# Side-chain swaps in a nanobody against a THUMP domain

A methionine sits in a loop of the target, at a site it shares with a helix bearing an arginine, a glutamine and a phenylalanine. The target is the THUMP domain of a probable tRNA sulfurtransferase from Streptococcus mutans serotype c, and the binder is a nanobody. All structures and binding outcomes here come from computation, and none has been measured.

Target sequence: VPVAESLKQIFGIQAFSPSYKVEKSVPALEKAVQAIMVELHHEGLTFKISSKRSDHQFELDSRELNQVLGSAVFAVLPDIKAQMNHPNVNLKVEIREEAAYLSYEN

Starting nanobody: EVQLVESGGGVVQPGRSLRLSCAASGFPFSYFEMHWVRQAPGKGLEWIGNIFVSGLANYNPSLKSLVTISRDDSTNTLYLQMNSLRAEDTAIYYCARLKYGYSDYYEDSYWGKGTLVTVSS

Predicted complex (target, then binder):
Amino acid sequence: VPVAESLKQIFGIQAFSPSYKVEKSVPALEKAVQAIMVELHHEGLTFKISSKRSDHQFELDSRELNQVLGSAVFAVLPDIKAQMNHPNVNLKVEIREEAAYLSYEN
Amino acid sequence: EVQLVESGGGVVQPGRSLRLSCAASGFPFSYFEMHWVRQAPGKGLEWIGNIFVSGLANYNPSLKSLVTISRDDSTNTLYLQMNSLRAEDTAIYYCARLKYGYSDYYEDSYWGKGTLVTVSS
């Protein structure tokens, strides 16, 4: 998102990050978090998965999603570190009725 | 409610093989990485290995030549094949759904009650 990147440069705001629309399925979410984290990864990077659901009919609850998606990241980046407090990357996952949405702040 | 029930333990002679099973229920098993852990008498917990949803497994380097982890998502069952058993492999063997890679005061880990394997001549 070009406008978000420009505002980030001018004001030093880290909250403007792209949002990714993802098919609402566990396999698609796993693939998406893996792709994002592989692109961002460097030695010493720490991450956290923060999930929430406005669609409460989704097959996994937020705690299950955090664990499942975090495990998917470790499957492709086995030396990465998870950190719940002050992670370098907080990967946010939101399950809505129409789709899932991923965003991050680093 | 998450439940993990191990079976297949017992007394076995050194040099023999044994396959342990873990029946899982109360969660969508096929989405979860699973682990085997053991505890020898008077010792701490020793991680044996894990298996990802893809079927890719990782093993404790000290045990990798002796063990194989597999899963059958159609029956919600996790397996541990152990070969060339030694007396030091005597332990309670646990199946677990561990929070892989997350370190935090908040942990969502689930353990079975274990199955005892005794390797005795």
């Amino acid at each position: 998102v070009p406008v978000a990147e420009s505002l980030k440069q001018i004001f030093g705001i880290q909250a403007f990050s792209p949002s990714y629309k993802v098919e609402k399925s566990v396999p698609a979410l796993e693939k998406a978090v893996q792709a994002i984290m592989v692109e961002l990864h460097h030695e010493g990077l720490t991450f956290k998965i923060s999930s929430k659901r406005s669609d409460h009919q989704f097959e996994l609850d937020s705690r299950e999603l955090n664990q499942v998606l975090g495990s998917a990241v470790f499957a492709v980046l086995p030396d990465i570190k998870a950190q719940m407090n002050h992670p370098n990357v907080n990967l946010k996952v939101e399950i809505r009725e129409e789709a899932a949405y991923l965003s991050y702040e680093n | 409610e998450v439940q993990l029930v191990e079976s297949g333990g017992g007394v076995v002679q050194p040099g023999r093989s044994l396959r342990l099973s873990c029946a899982a229920s109360g969660f969508p098993f096929s989405y979860f990485e699973m682990h085997w852990v053991r505890q020898a008498p008077g010792k701490g917990l020793e991680w044996i290995g894990n298996i990802f949803v893809s079927g890719l497994a990782n093993y404790n380097p000290s045990l990798k030549s002796l063990v194989t982890i597999s899963r059958d998502d159609s029956t919600n069952t996790l397996y541990l094949q152990m070969n060339s058993l030694r007396a030091e492999d005597t332990a309670i063997y646990y199946c677990a759904r561990l929070k892989y890679g997350y370190s935090d005061y908040y942990e969502d880990s689930y353990w079975g009650k274990g199955t005892l394997v005794t390797v005795s001549s």

Residues are numbered sequentially along each chain, with no antibody numbering scheme. Each mutant is built from and compared with the working design, the best one so far.

## Asp104→Phe and Asp108→Gln

What happens when two aspartates in the binder's CDR3 lose their charge?

Result: The mutant ranks worse and is set aside. Asp104 rests against target Met84 and Asp108 forms a salt bridge with target Arg63, but after the swaps the nanobody cannot be placed reliably. Either swap could be responsible.

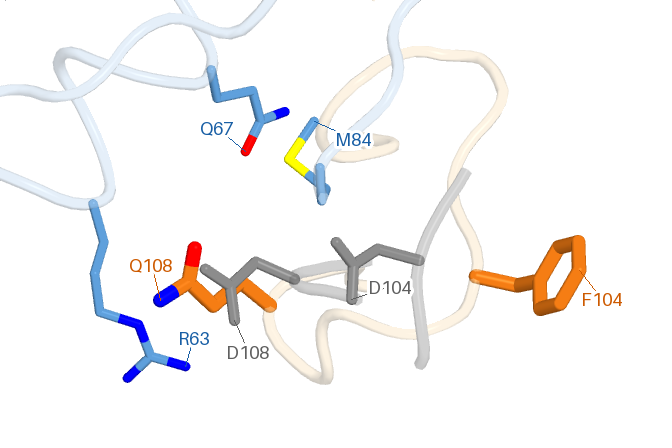
Asp104→Phe and Asp108→Gln are overlaid on the earlier pose, with old side chains gray, new ones orange and target Arg63, Gln67 and Met84 blue. Dashes in these pictures mark polar contacts in a single prediction; a bond that most other predictions lack is treated as absent in the text.

## Asp104→Ser

Can a small, neutral serine stand in for binder Asp104?

Result: It ranks worse, so the aspartate stays. The contact with target Met84 gives way to an uncertain pose, suggesting that polarity alone does not replace the carboxylate.

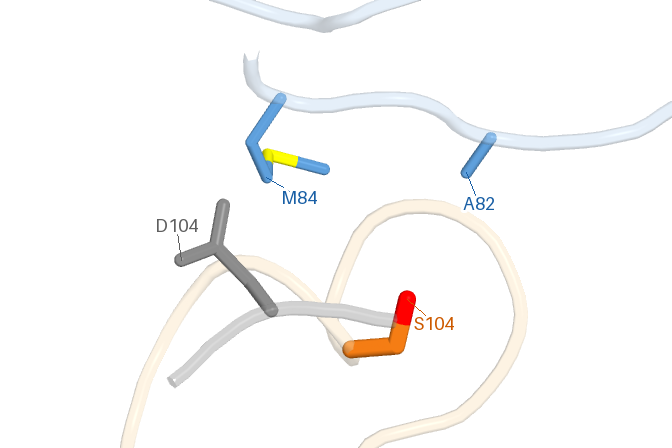
Asp104→Ser is overlaid on the earlier pose near target Ala82 and Met84.

## Pro28→Ile

How does isoleucine fare in place of the proline in CDR1?

Result: This mutant ranks far better and becomes the working design. Proline leans on target Leu60, whereas isoleucine lies against target Glu59. That shift hardly explains so large a gain, though freeing the backbone from proline's ring may help the loop settle.

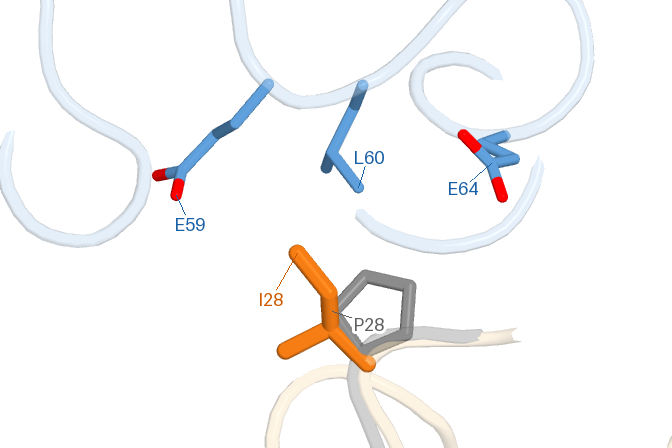
Pro28→Ile is shown with target Glu59, Leu60 and Glu64.

## Lys99→Val

What if a long, charged CDR3 lysine becomes a compact valine?

Result: Valine ranks far better and is carried forward. It sits against target Gln67, which lysine only grazes. Binder Gly101 gains a backbone-to-backbone hydrogen bond with target Ala82, binder Tyr102 packs against that alanine, and binder Asp104 bonds to the backbone of target Met84. Meanwhile, binder Tyr100 gives up a hydrogen bond to the backbone of target Ile49 and its packing against target Gly70 and Ala82. Valine favors an extended backbone, which may help reseat CDR3.

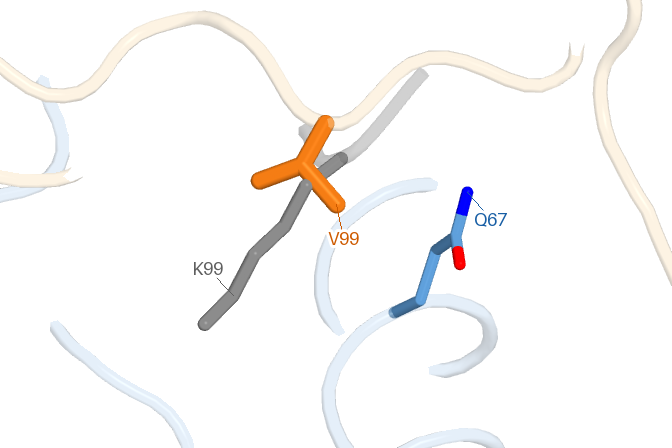
Lys99→Val is shown beside target Gln67.

## Val53→Ser

Does it matter if this CDR2 valine turns polar?

Result: The ranking is about the same, and valine is retained. Both side chains merely brush target Glu30. A new contact between binder Tyr31 and target Val68 brings no evident benefit.

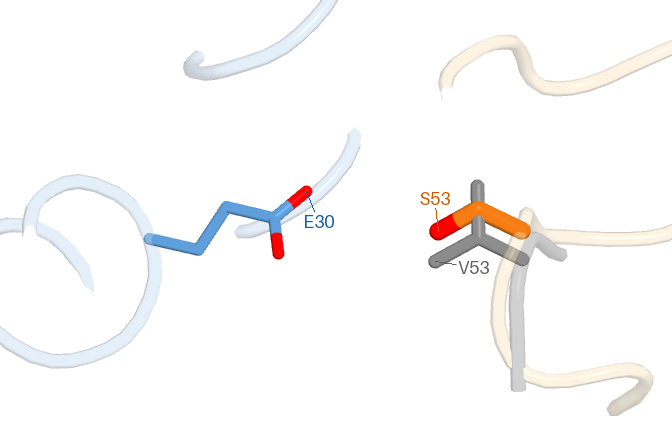
Val53→Ser is shown beside target Glu30.

## Phe52→Trp and Asp104→Thr

What comes of a larger ring in CDR2 together with a threonine in CDR3?

Result: The pair ranks far worse and is dropped. Tryptophan keeps phenylalanine's contacts with target Phe74 and Ala75 and adds Ser71. Threonine makes no lasting contact, whereas Asp104 packs against target Gln83 and Met84 and hydrogen-bonds to target Asn85 and the backbone of Met84 and Asn85.

Binder Gly101, Tyr102 and Tyr105 also lose contacts with that target loop, although binder Tyr100 regains target Gly70 and Ala82. The loosened loop contacts are a plausible cause, but this mutant cannot separate the swaps.

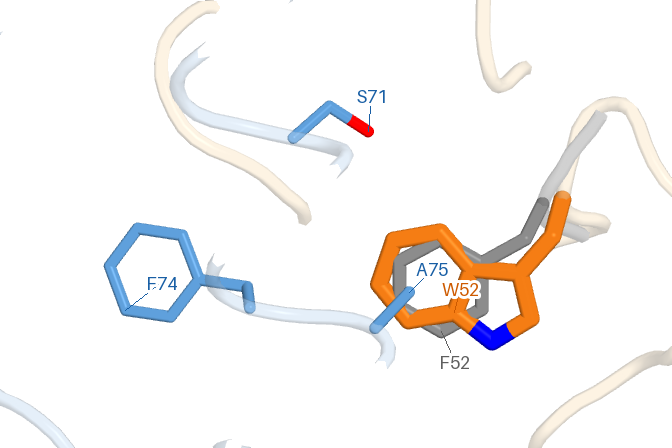
Phe52→Trp is shown with target Ser71, Phe74 and Ala75.

## Tyr105→Arg

How does arginine compare with the tyrosine at binder position 105?

Result: It ranks far worse, leaving tyrosine in place. The ring lies against target Met84, while arginine finds no stable partner. Binder Tyr102 also loses target Gln83, and binder Asp104 loses its bonds to target Asn85, so the ring may brace its neighbors.

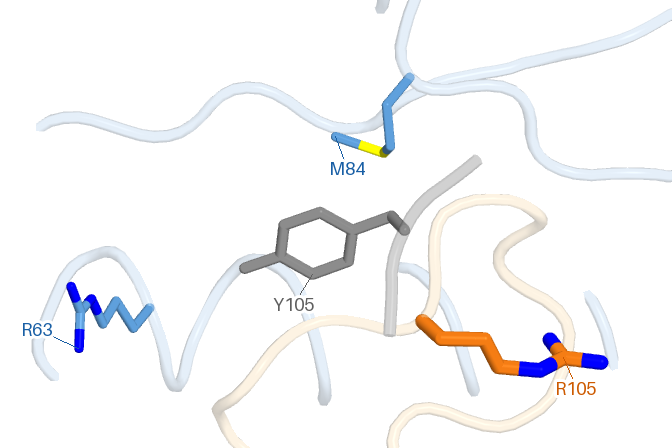
Tyr105→Arg is shown with target Arg63 and Met84.

## Tyr31→Trp

What does a bigger aromatic side chain do at this CDR1 position?

Result: The mutant ranks far worse and is discarded. Tyr31 nestles against target Val26, Glu59 and Leu60 and hydrogen-bonds to Glu59. With tryptophan no dependable pose emerges, perhaps because it is bulkier and lacks the hydroxyl.

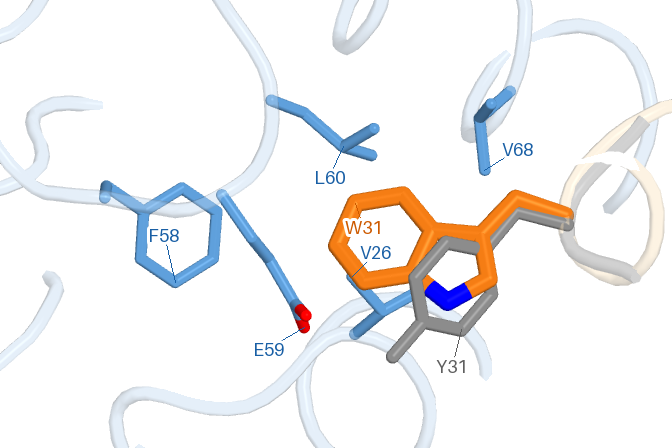
Tyr31→Trp is overlaid on the earlier pose among target Val26, Phe58, Glu59, Leu60 and Val68.

## Arg97→Gly

What follows from removing the side chain of binder Arg97?

Result: Glycine ranks far worse, and arginine stays. Arg97 both packs against and hydrogen-bonds to target Gln67, and without it the nanobody's placement is uncertain. Glycine may also make the base of CDR3 too flexible.

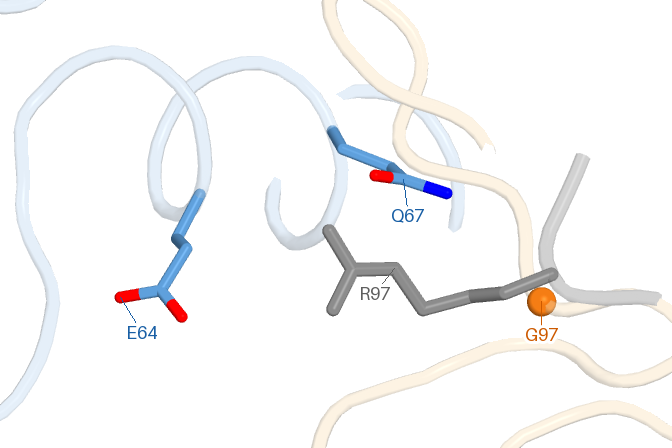
Arg97→Gly is overlaid on the earlier pose near target Glu64 and Gln67.

## Tyr105→Met

Can a flexible, nonpolar methionine take over from binder Tyr105?

Result: This swap ranks far worse and is not kept. Methionine still touches target Met84, but binder Asp104 loses its packing and hydrogen bond there, and binder Gly101 loses its bond to target Ala82. The ring's shape seems to matter beyond simple nonpolar contact.

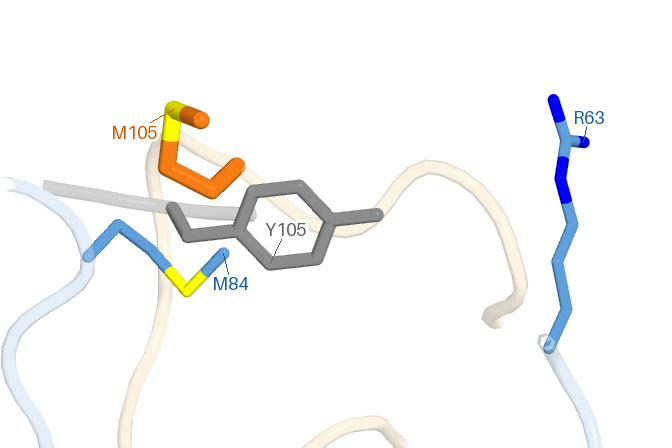
Tyr105→Met is shown with target Arg63 and Met84.

## Ser30→Arg and Tyr100→Gln

What if CDR1 gains a positive charge while CDR3 trades a ring for an amide?

Result: The mutant ranks better, and both swaps enter the working design. Ser30 has no consistent contact, while arginine just reaches target Glu59. Glutamine rests on target Phe74, as tyrosine does. Charge attraction may contribute, but the contacts change little and neither swap can be credited alone.

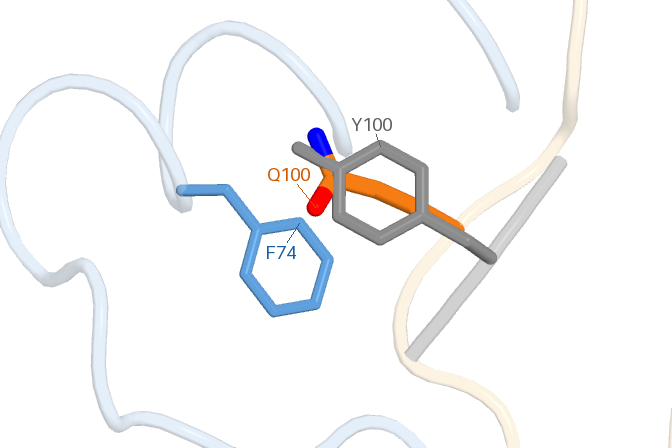
Tyr100→Gln is shown beside target Phe74.

## Arg30→Leu and Phe32→Met

How do leucine and methionine fare together in CDR1?

Result: They rank far worse, and neither is adopted. Arg30 only skims target Glu59, but Phe32 fits against target Leu60, Glu64, Gln67 and Val68. The mutant has no reliable pose. Losing the ring is the likelier cause, though that remains an inference.

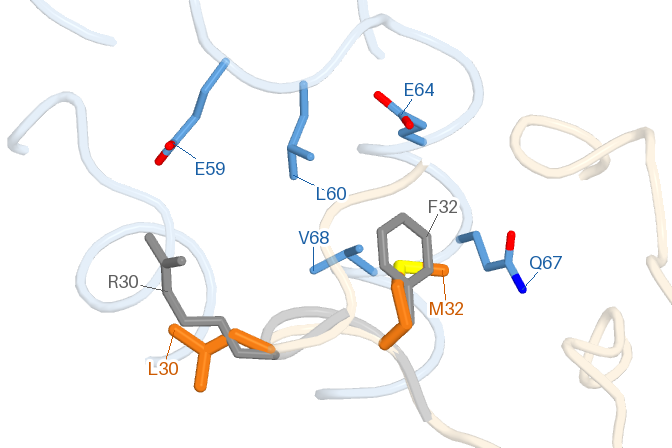
Arg30→Leu and Phe32→Met are overlaid on the earlier pose with target Glu59, Leu60, Glu64, Gln67 and Val68.

## Leu98→Gln and Tyr102→Ile

What happens when CDR3 takes a polar residue at 98 and a branched one at 102?

Result: The combination ranks far worse and is set aside. Leu98 bonds to target Gln67 through its own backbone, and Tyr102 lies along target Ala82, Gln83 and Met84. The mutant cannot be positioned with confidence. Isoleucine may cover that stretch poorly, or glutamine may disturb the shape of CDR3.

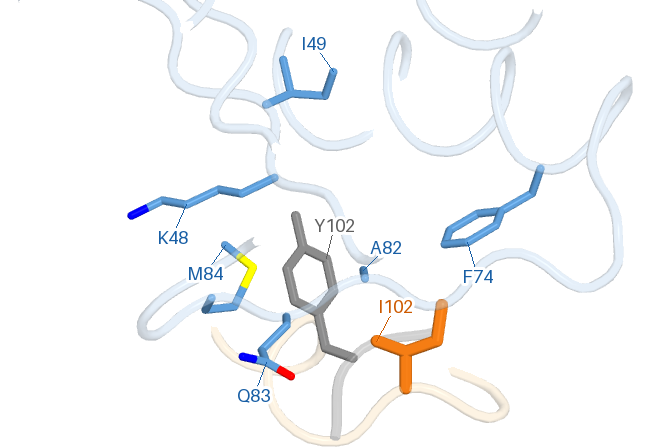
Tyr102→Ile is shown with target Lys48, Ile49, Phe74, Ala82, Gln83 and Met84.

## Gln100→Glu

Does it matter whether binder position 100 carries an amide or an acid?

Result: The acid ranks far worse, so glutamine remains. Gln100 packs against target Phe74, while glutamate leaves the pose unresolved. Neutral tyrosine and glutamine both fit here, which points to the cost of placing a negative charge against a nonpolar ring.

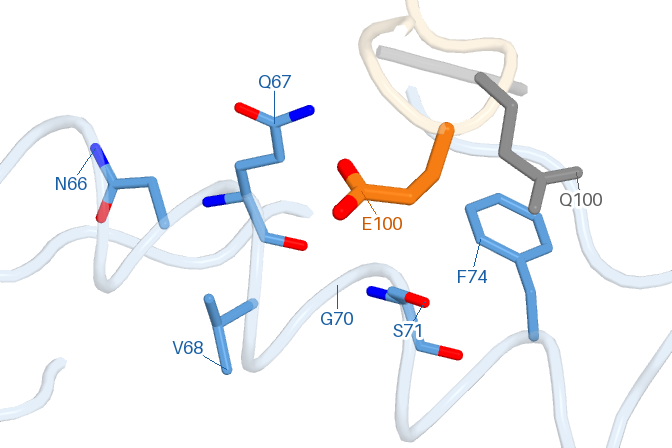
Gln100→Glu is overlaid on the earlier pose near target Gln67, Gly70, Ser71 and Phe74.

## Phe32→Asp and Gly101→Met

What comes of an acid in CDR1 and a side chain added to a CDR3 glycine?

Result: The mutant ranks far worse and is dropped. In the working design, Phe32 contacts target Leu60, Glu64, Gln67 and Val68, and Gly101 pairs with the backbone of target Ala82. No trustworthy pose survives the swaps. Aspartate may repel target Glu64 and methionine may crowd the backbone pairing, but their effects are not separated.

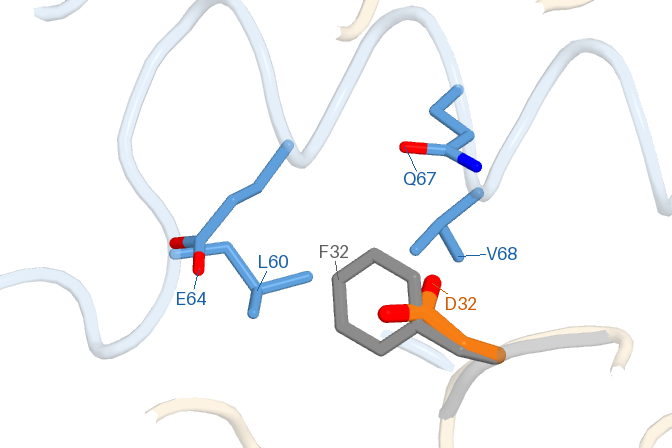
Phe32→Asp is overlaid on the earlier pose with target Leu60, Glu64, Gln67 and Val68.

## Val53→Trp

What does a much larger side chain do at binder position 53?

Result: Tryptophan ranks worse, and valine stays. It packs against target Glu30, which valine scarcely reaches, but binder Phe32 loses target Leu60 and binder Phe52 loses target Phe74. Since serine is tolerated, the added bulk probably nudges these rings out of place.

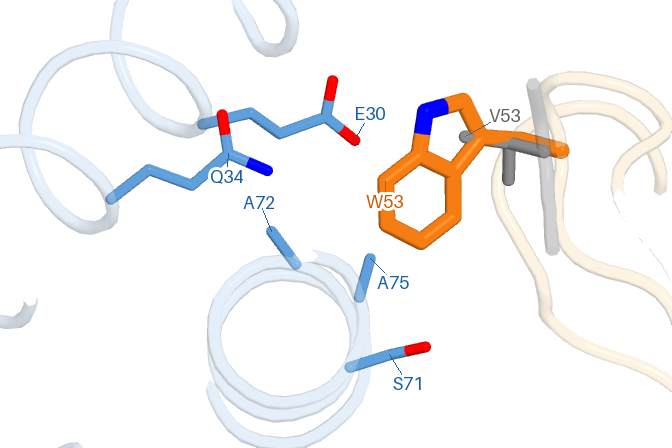
Val53→Trp is shown with target Glu30, Gln34, Ser71, Ala72 and Ala75.

## Phe52→Trp

How does tryptophan at binder position 52 fare on its own?

Result: It ranks worse and is not adopted. Both rings contact target Phe74 and Ala75. Binder Glu107 gains a salt bridge with target Arg63, but binder Phe32 loses target Leu60, perhaps because the larger ring shifts the nanobody. The steeper fall alongside Asp104→Thr suggests that threonine carries its own cost, although the two mutants have different parents.

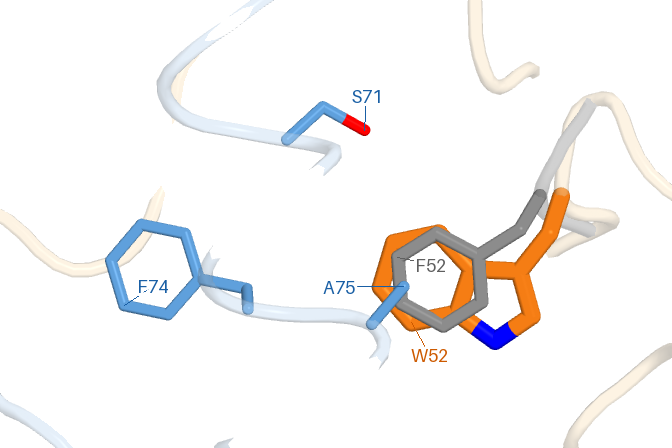
Phe52→Trp is shown beside target Ser71, Phe74 and Ala75.

## What does this target want from a binder?

The best design overall carries Pro28→Ile, Ser30→Arg, Lys99→Val and Tyr100→Gln. It ranks far better than the start, and its interface is predicted with confidence.

Final nanobody: EVQLVESGGGVVQPGRSLRLSCAASGFIFRYFEMHWVRQAPGKGLEWIGNIFVSGLANYNPSLKSLVTISRDDSTNTLYLQMNSLRAEDTAIYYCARLVQGYSDYYEDSYWGKGTLVTVSS

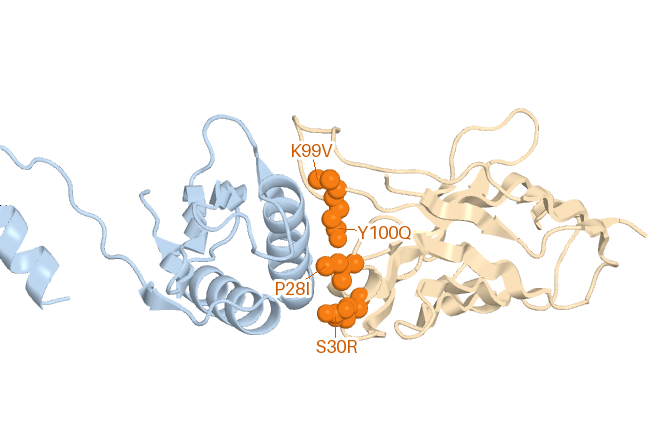
The final complex shows the target in pale blue and the binder in pale orange, with side chains that differ from the start as orange spheres.

Around target Glu59, Leu60 and Val68, the predictions favor a CDR1 with branched, nonpolar Ile28 and the rings of Tyr31 and Phe32. At target Gln67, they favor hydrogen bonds from binder Arg97 and the Leu98 backbone, with compact Val99 alongside. Binder Glu33 bonds to target Ser71 and binder Asp108 pairs with target Arg63, though neither is tested alone.

Target Phe74 is best matched by binder Phe52 and an uncharged residue at 100. For the target loop from Ala82 to Asn85, the favored binder offers the backbone of Gly101, the hydrogen bonds of Asp104 and the rings of Tyr102 and Tyr105.

The predictions disfavor tryptophan at binder positions 31, 52 and 53, a negative charge at 100, and the loss of Arg97, Asp104 or Tyr105. They reward a new contact only when the rest of the interface also fits well.